Engineer: The target is meiotic nuclear division protein 1 from Pucciniales, the rust fungi. The site is a mostly helical surface with a short loop, and the binder is a nanobody.

Target: MSKRAGVSAEEKLTRMIDFFHASNDFFSIKDLMKLVPRATGIVSQSVEDTLKNLIDDGLVKLEKVGSINLYWSFTSEQSVNINKAIKKQNEEFEKFKLQKSELEDAIELERIDRVESVERQVGLQDLLELKSSIKSLQEELETLHAIDPARIEEKEKECQLFKTGAENWTENLSILAKHCKDQFMMDEVTFCREFGLEIGYEDSIQ

Starting nanobody: QVQLVESGGGLVQVGGSLRLSCVVSGSLNNLLITGWYRQAPGKRREMVADINLSGNIKYAGSVKGRFTISRDNAKKTSYLQMNNVKPEDTGVYYCRLELTKEYWGQGTQVTVSS

Predicted structure:
Amino acid sequence: MSKRAGVSAEEKLTRMIDFFHASNDFFSIKDLMKLVPRATGIVSQSVEDTLKNLIDDGLVKLEKVGSINLYWSFTSEQSVNINKAIKKQNEEFEKFKLQKSELEDAIELERIDRVESVERQVGLQDLLELKSSIKSLQEELETLHAIDPARIEEKEKECQLFKTGAENWTENLSILAKHCKDQFMMDEVTFCREFGLEIGYEDSIQ
Amino acid sequence: QVQLVESGGGLVQVGGSLRLSCVVSGSLNNLLITGWYRQAPGKRREMVADINLSGNIKYAGSVKGRFTISRDNAKKTSYLQMNNVKPEDTGVYYCRLELTKEYWGQGTQVTVSS
Repeated sequence: MSKRAGVSAEEKLTRMIDFFHASNDFFSIKDLMKLVPRATGIVSQSVEDTLKNLIDDGLVKLEKVGSINLYWSFTSEQSVNINKAIKKQNEEFEKFKLQKSELEDAIELERIDRVESVERQVGLQDLLELKSSIKSLQEELETLHAIDPARIEEKEKECQLFKTGAENWTENLSILAKHCKDQFMMDEVTFCREFGLEIGYEDSIQ
Repeated sequence: QVQLVESGGGLVQVGGSLRLSCVVSGSLNNLLITGWYRQAPGKRREMVADINLSGNIKYAGSVKGRFTISRDNAKKTSYLQMNNVKPEDTGVYYCRLELTKEYWGQGTQVTVSS
């Protein structure tokens, strides 16, 4: 049967998820009520029900930040890549942490051995082998520190994603604040209190 | 952050054609609601064409049938193809992008000469 008279419930879900993935951003409900009808053609009356269905299906995430609910959805590929990078970075961090601890223990053992050593001639070859092993461990630690820049790079990418989201969220709040001031005569103090924000929230991203 | 850069403006003879481009930079995966506006000297800025995420297009009556808006989401670029231009099409053409707030380009001059 043709659904020519309007946008089907299934098509509304598809259009709204496409909106989230195209924007790559976080939204308040007021943002969604304004933008979704204009961007997708979904009638305003359907926005909340469609959003609820997507949240119930796990396709859109909802998190309360202060007094404001934020909604987002990232593509499966983007989410998978982020999670994989985090998992890899955590594994590398734990390896580095372990190797650092082992090197610290090796340094302490060498210090104790120097204090107790009476077998310096017999131990010269052993000392050289220990120094070689320590050098190898130090080279591995430097390699892990070089990988650490990759972990730093992954954290920087994660921070940049959150910073970009926070900048967009801050921009959204500034637009909402201006709208509330213009339409409802809501001053900045009242707006910040209503949404659980600190005055000057725009400056906190930097 | 989000920046819009127009290009393609210039002189064009009456009845001629010109293609304007707007490149959007930023963290967007796609162009949500984009459009072209124009301002003639001494007049208010007016909508020329608008396209939303679902592909719905609106044109000003004065340009319908002559101008075509399109976009390339991979290049984050909006286009305005201007055909059969008239003297009244002269003005500064601005690219507009709507997100949670609206962004505007600096504008590109289009001058239609006889």

Analyst: All structures and binding effects here come from computation, not measurement. Numbering runs sequentially along each chain rather than by an antibody scheme.

Engineer: What is the expected outcome of T100K, in the binder's CDR3?

Analyst: Binding is likely much improved. Threonine rests against target F27 and D31. Lysine keeps both contacts and adds a salt bridge to D25 and a hydrogen bond to the F26 backbone, so its reach and charge seem to suit this acidic patch. This becomes the current lead.

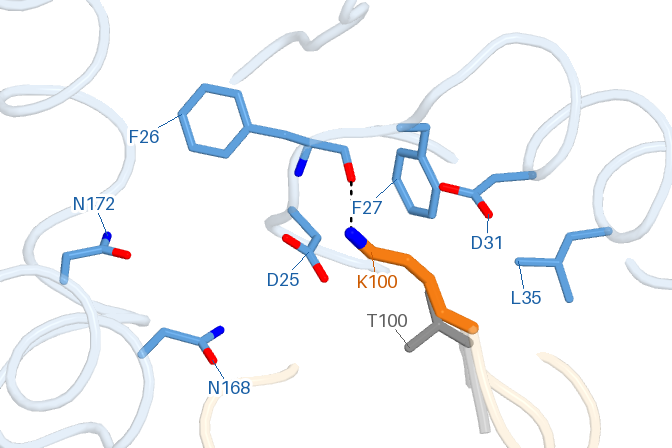
T100K, with the old side chain gray, the new one orange, and target residues including D25, F26, F27 and D31 blue. Each close-up shows one of several predicted models, with close polar atoms joined by dashes; the description keeps to bonds found in a majority of the models.

Engineer: Is S27R+K100L likely to make the binder stickier?

Analyst: No, likely far less sticky. In CDR1, arginine adds contact with target N24, but leucine at 100 loses the bonds to target D25 and F26. That loss probably matters, since it undoes what lysine adds, though neither swap is isolated.

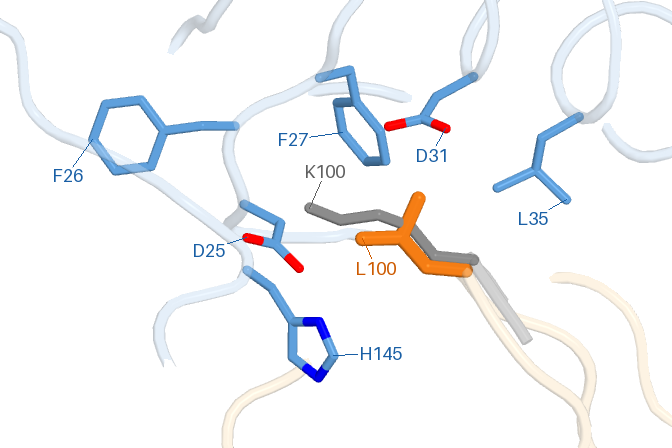
K100L beside target D25, F26, F27 and D31.

Engineer: How would you characterise N52D, in CDR2?

Analyst: Predicted binding is badly impaired. Asparagine hydrogen-bonds to the backbone of target R38 and A39, while aspartate only leans on A39. The two are similar in size, but aspartate lacks the hydrogen-bond donor this backbone apparently needs.

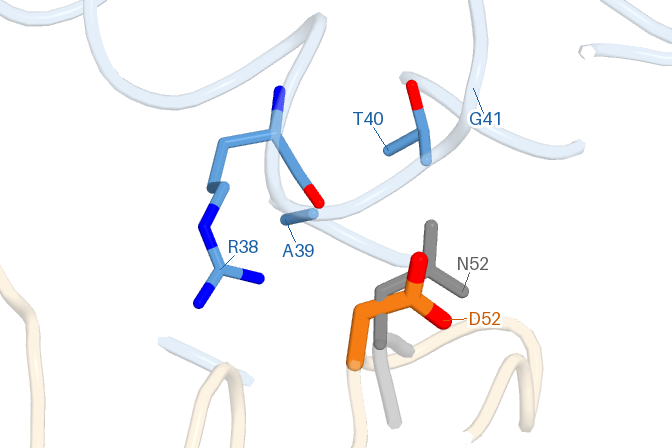
N52D beside target R38, A39 and T40.

Engineer: Following S27F+E98D, how does the binder compare with the current lead?

Analyst: It is predicted to bind worse. Phenylalanine loses a backbone hydrogen bond to target N24 and only grazes the surface. In CDR3, the shorter aspartate keeps the salt bridge to target R38 but no longer reaches L35. Either loss could contribute.

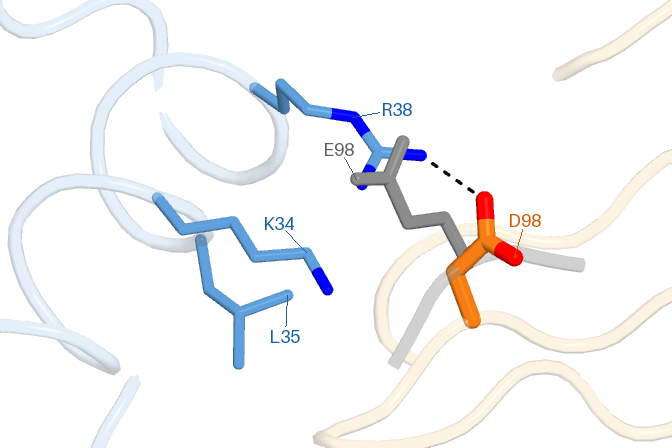
E98D with target K34, L35 and R38.

Engineer: Would L32Y, in CDR1, count as affinity-maturing?

Analyst: No, it sharply erodes predicted affinity. Leucine sits against target F19 and S23. Tyrosine keeps those contacts, touches A22 and hydrogen-bonds to S23, while binder S27 loses its bond to target N24. The contacts hardly explain so large a drop, though the bulkier ring may fit poorly.

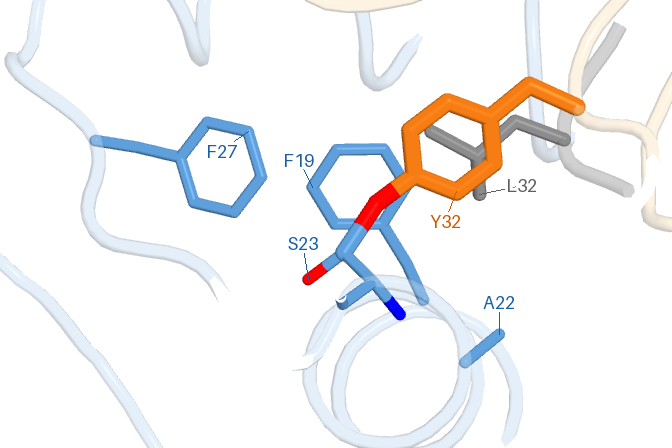
L32Y among target F19, A22, S23 and F27.

Engineer: How does N29I+N30W+E98K alter the interaction?

Analyst: The modelled interaction is greatly diminished, with no reliable placement of the binder. In the current lead, both CDR1 asparagines lie against target A22, and binder E98 pairs with target R38. Lysine could repel that arginine, but the new hydrophobic side chains may share the blame.

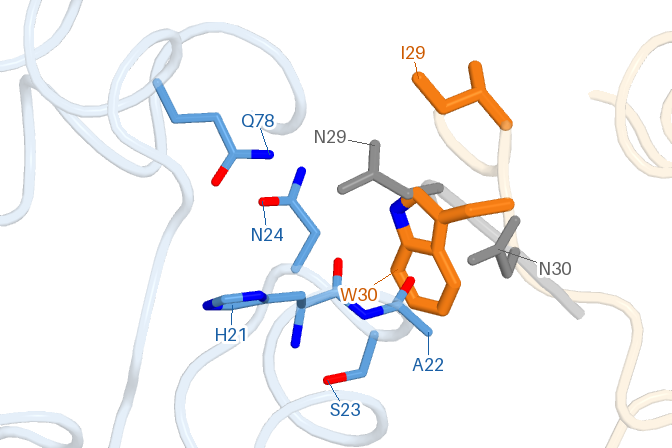
N29I+N30W laid onto the earlier design's pose, near target H21, A22 and N24.

Engineer: What do you expect from N29S+L32M+S54N?

Analyst: Binding is likely much impaired. Serine at 29 gives up hydrogen bonds to the backbone of target H21 and A22. Methionine keeps leucine's partners, while asparagine at 54, in CDR2, loses contact with target R15. Binder N52 also drops its bond to target A39, so both loops may be loosening.

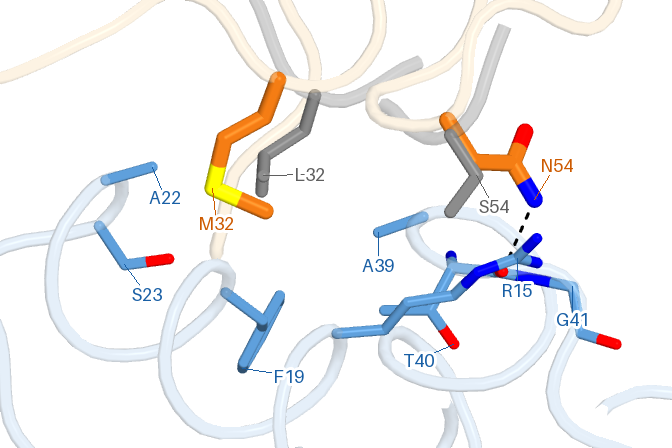
S54N+L32M with target R15, F19, S23 and T40.

Engineer: Is N30R+S54M likely to make it stickier?

Analyst: Yes, likely stickier. Arginine keeps the backbone bond to target A22 and adds a salt bridge to D18. Methionine still lies against target R15 and T40, though without serine's hydrogen bonds to A39 and T40. The new charge pair is a plausible reason, but the swaps come together. Both carry forward into the current lead.

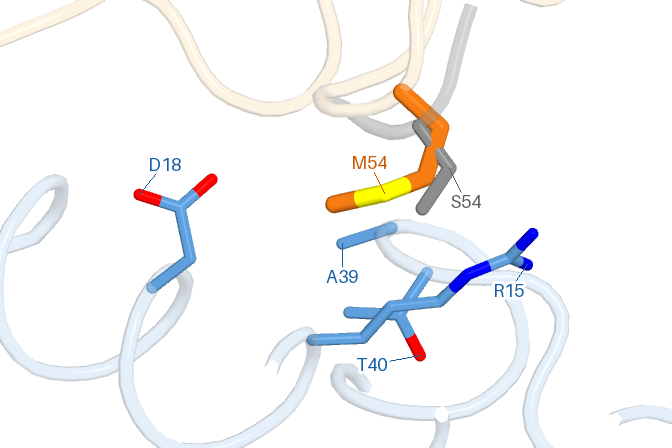
S54M beside target R15, D18, A39 and T40.

Engineer: Characterise the outcome of N56E, in CDR2.

Analyst: Predicted binding is about unchanged. Asparagine has no steady partner, whereas glutamate forms a salt bridge with target R15. Meanwhile, binder N29 loses a hydrogen bond to target Q78. The changes may cancel, or the bridge may be worth little in water. The swap is not kept.

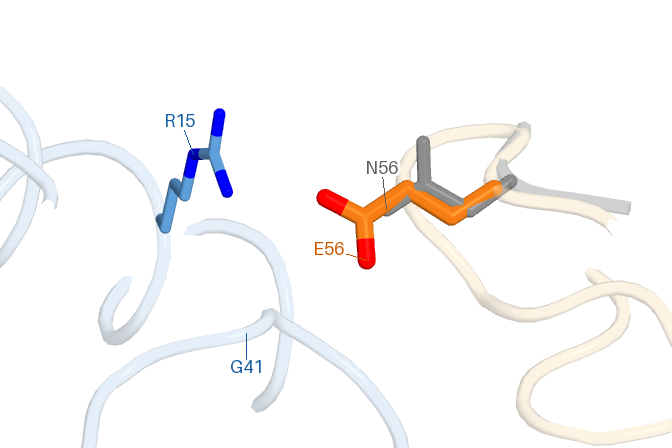
N56E with target R15 and G41.

Engineer: How does the binder compare after L32N+I33V+D50F?

Analyst: It is expected to bind far worse, and no dependable pose emerges. The swaps put a polar group where leucine meets target F19, trim the side chain against R38 and A39, and remove a salt bridge that binder D50 makes with R38 in the current lead. Their effects can't be separated here.

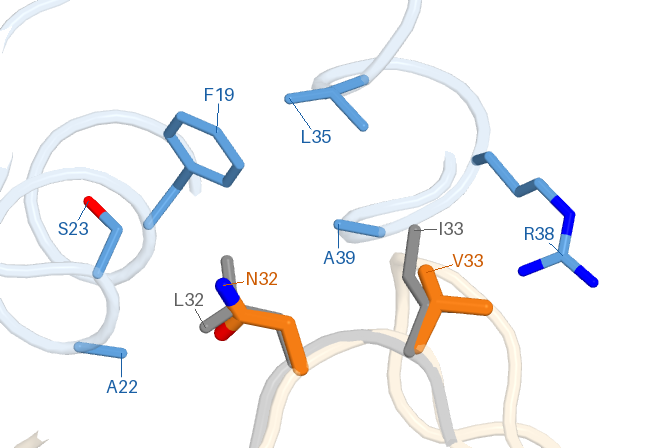
L32N+I33V laid onto the earlier design's pose, near target F19, R38 and A39.

Engineer: Would I33V alone mature affinity?

Analyst: No, predicted affinity stays roughly flat. Valine touches target R38 and A39 just as isoleucine does, so the extra carbon seems dispensable. That points to L32N, D50F or both in the previous design. The current lead stays.

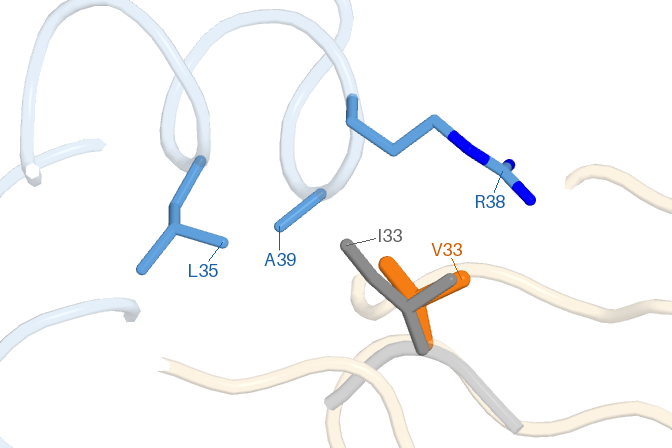
I33V beside target L35, R38 and A39.

Engineer: What does L53Q+L99I do to the interaction?

Analyst: The computed interaction is strongly diminished, leaving the pose uncertain. In CDR2, L53 nestles among target D18, F19, A22 and A39, whereas L99 in CDR3 only brushes L35. A polar glutamine in that largely nonpolar spot is the likelier cause.

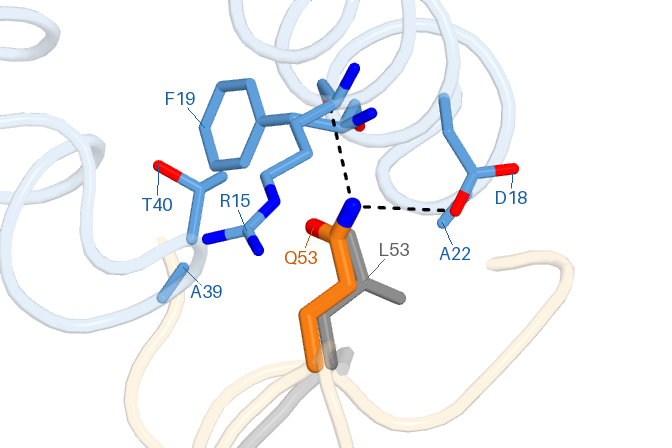
L53Q among target D18, F19, A22 and A39.

Engineer: What is the expected outcome of L32E+E98D?

Analyst: Binding is likely much impaired, with no trustworthy pose to read contacts from. Glutamate would bring a charge to where leucine meets target F19, which is usually costly. Aspartate may again fall short of target L35.

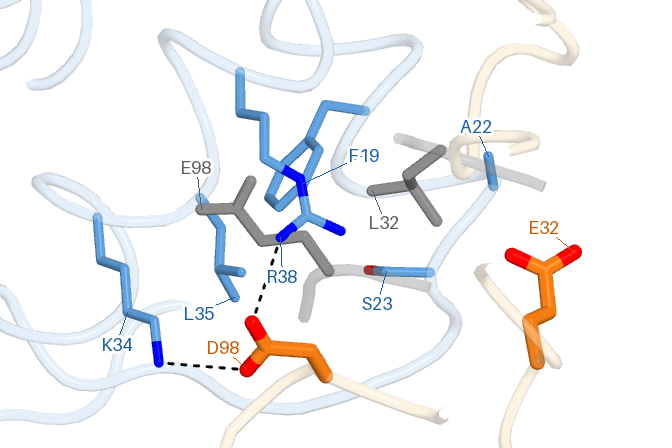
E98D+L32E with target F19, S23, L35 and R38.

Engineer: Is D50Y, in CDR2, likely to make the binder stickier?

Analyst: No, likely far less sticky, and the binder can't be placed with confidence. Aspartate pairs with target R38. Tyrosine removes that charge and adds bulk, as phenylalanine does, so either change could explain the result.

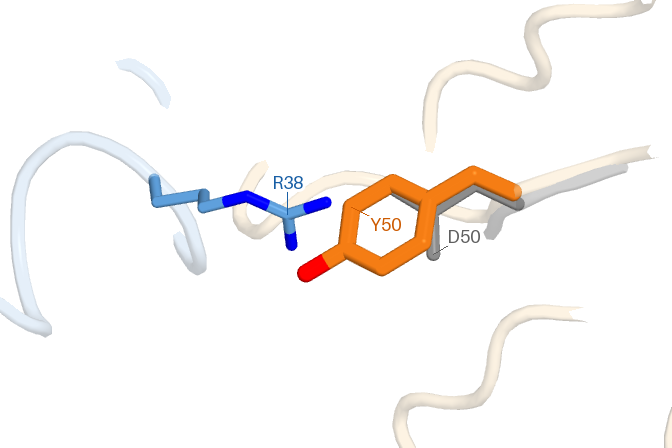
D50Y laid onto the earlier design's pose, beside target R38.

Engineer: How would you characterise I33P+L53D+K100S?

Analyst: Predicted binding is severely impaired, without a settled pose. Proline may distort CDR1 beside target R38 and A39, aspartate puts a charge near F19, and serine cannot replace lysine's salt bridge to D25. Any of these could be responsible.

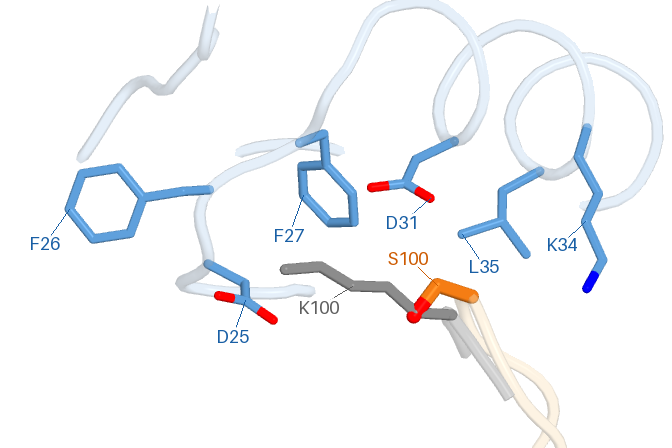
K100S laid onto the earlier design's pose, near target D25, F26, F27 and D31.

Engineer: Following L28F+L31F+I33V, all in CDR1, how does the binder compare?

Analyst: It is predicted to bind better and becomes the current lead. Position 28 still touches target S23, 31 still has no steady partner, and 33 keeps R38 and A39. Binder N29 and L32 even shed some contact, so the contacts don't explain the gain. Since I33V alone is neutral, one or both phenylalanines probably help, perhaps by shaping the loop.

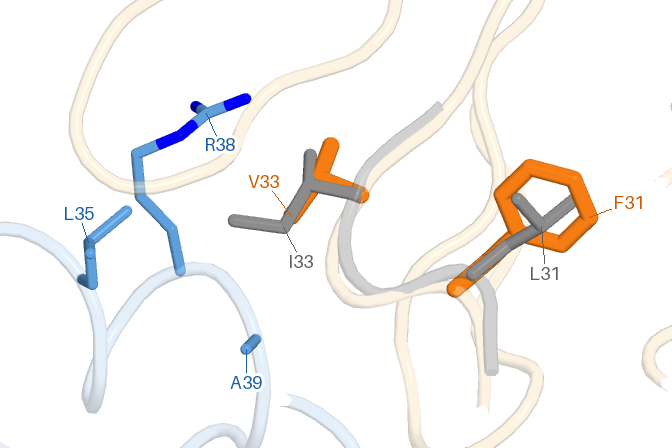
I33V+L31F with target L35, R38 and A39.

Engineer: Which design is best overall?

Analyst: That one, carrying L28F+N30R+L31F+I33V+S54M+T100K. It is predicted to bind far better than the start, with a confidently modelled interface.

Final nanobody: QVQLVESGGGLVQVGGSLRLSCVVSGSFNRFLVTGWYRQAPGKRREMVADINLMGNIKYAGSVKGRFTISRDNAKKTSYLQMNNVKPEDTGVYYCRLELKKEYWGQGTQVTVSS

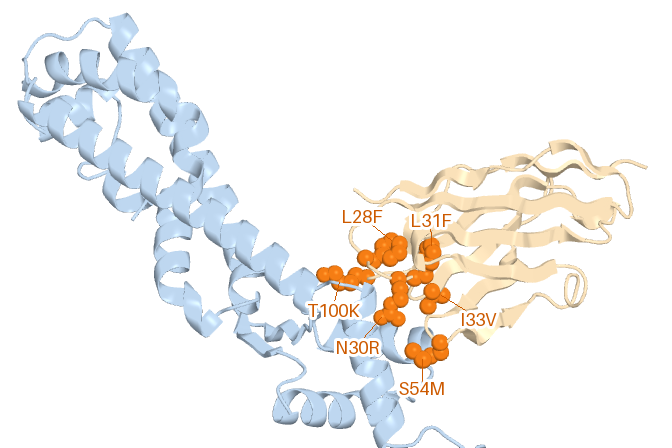
The final complex, with the target pale blue, the binder pale orange, and side chains that differ from the start as orange spheres.

Engineer: So what does this target want from a binder?

Analyst: The predictions favor a nonpolar centre ringed by complementary charges. Binder L32 and L53 cover target F19, and either valine or isoleucine serves at 33. Lysine at 100, facing target D25, is the clearest single gain. Binder D50 and E98 offer acids near target R38, while binder N52 supplies an amide for the target backbone. The binder's R30 with M54, and F28 with F31, are favored only as combinations, their separate roles unknown.

The predictions argue against tyrosine at 32 or 50 and aspartate at 52. Less directly, through combined swaps, they also disfavor polar side chains at 32 or 53, replacing N29 or K100, and shortening E98 or reversing its charge.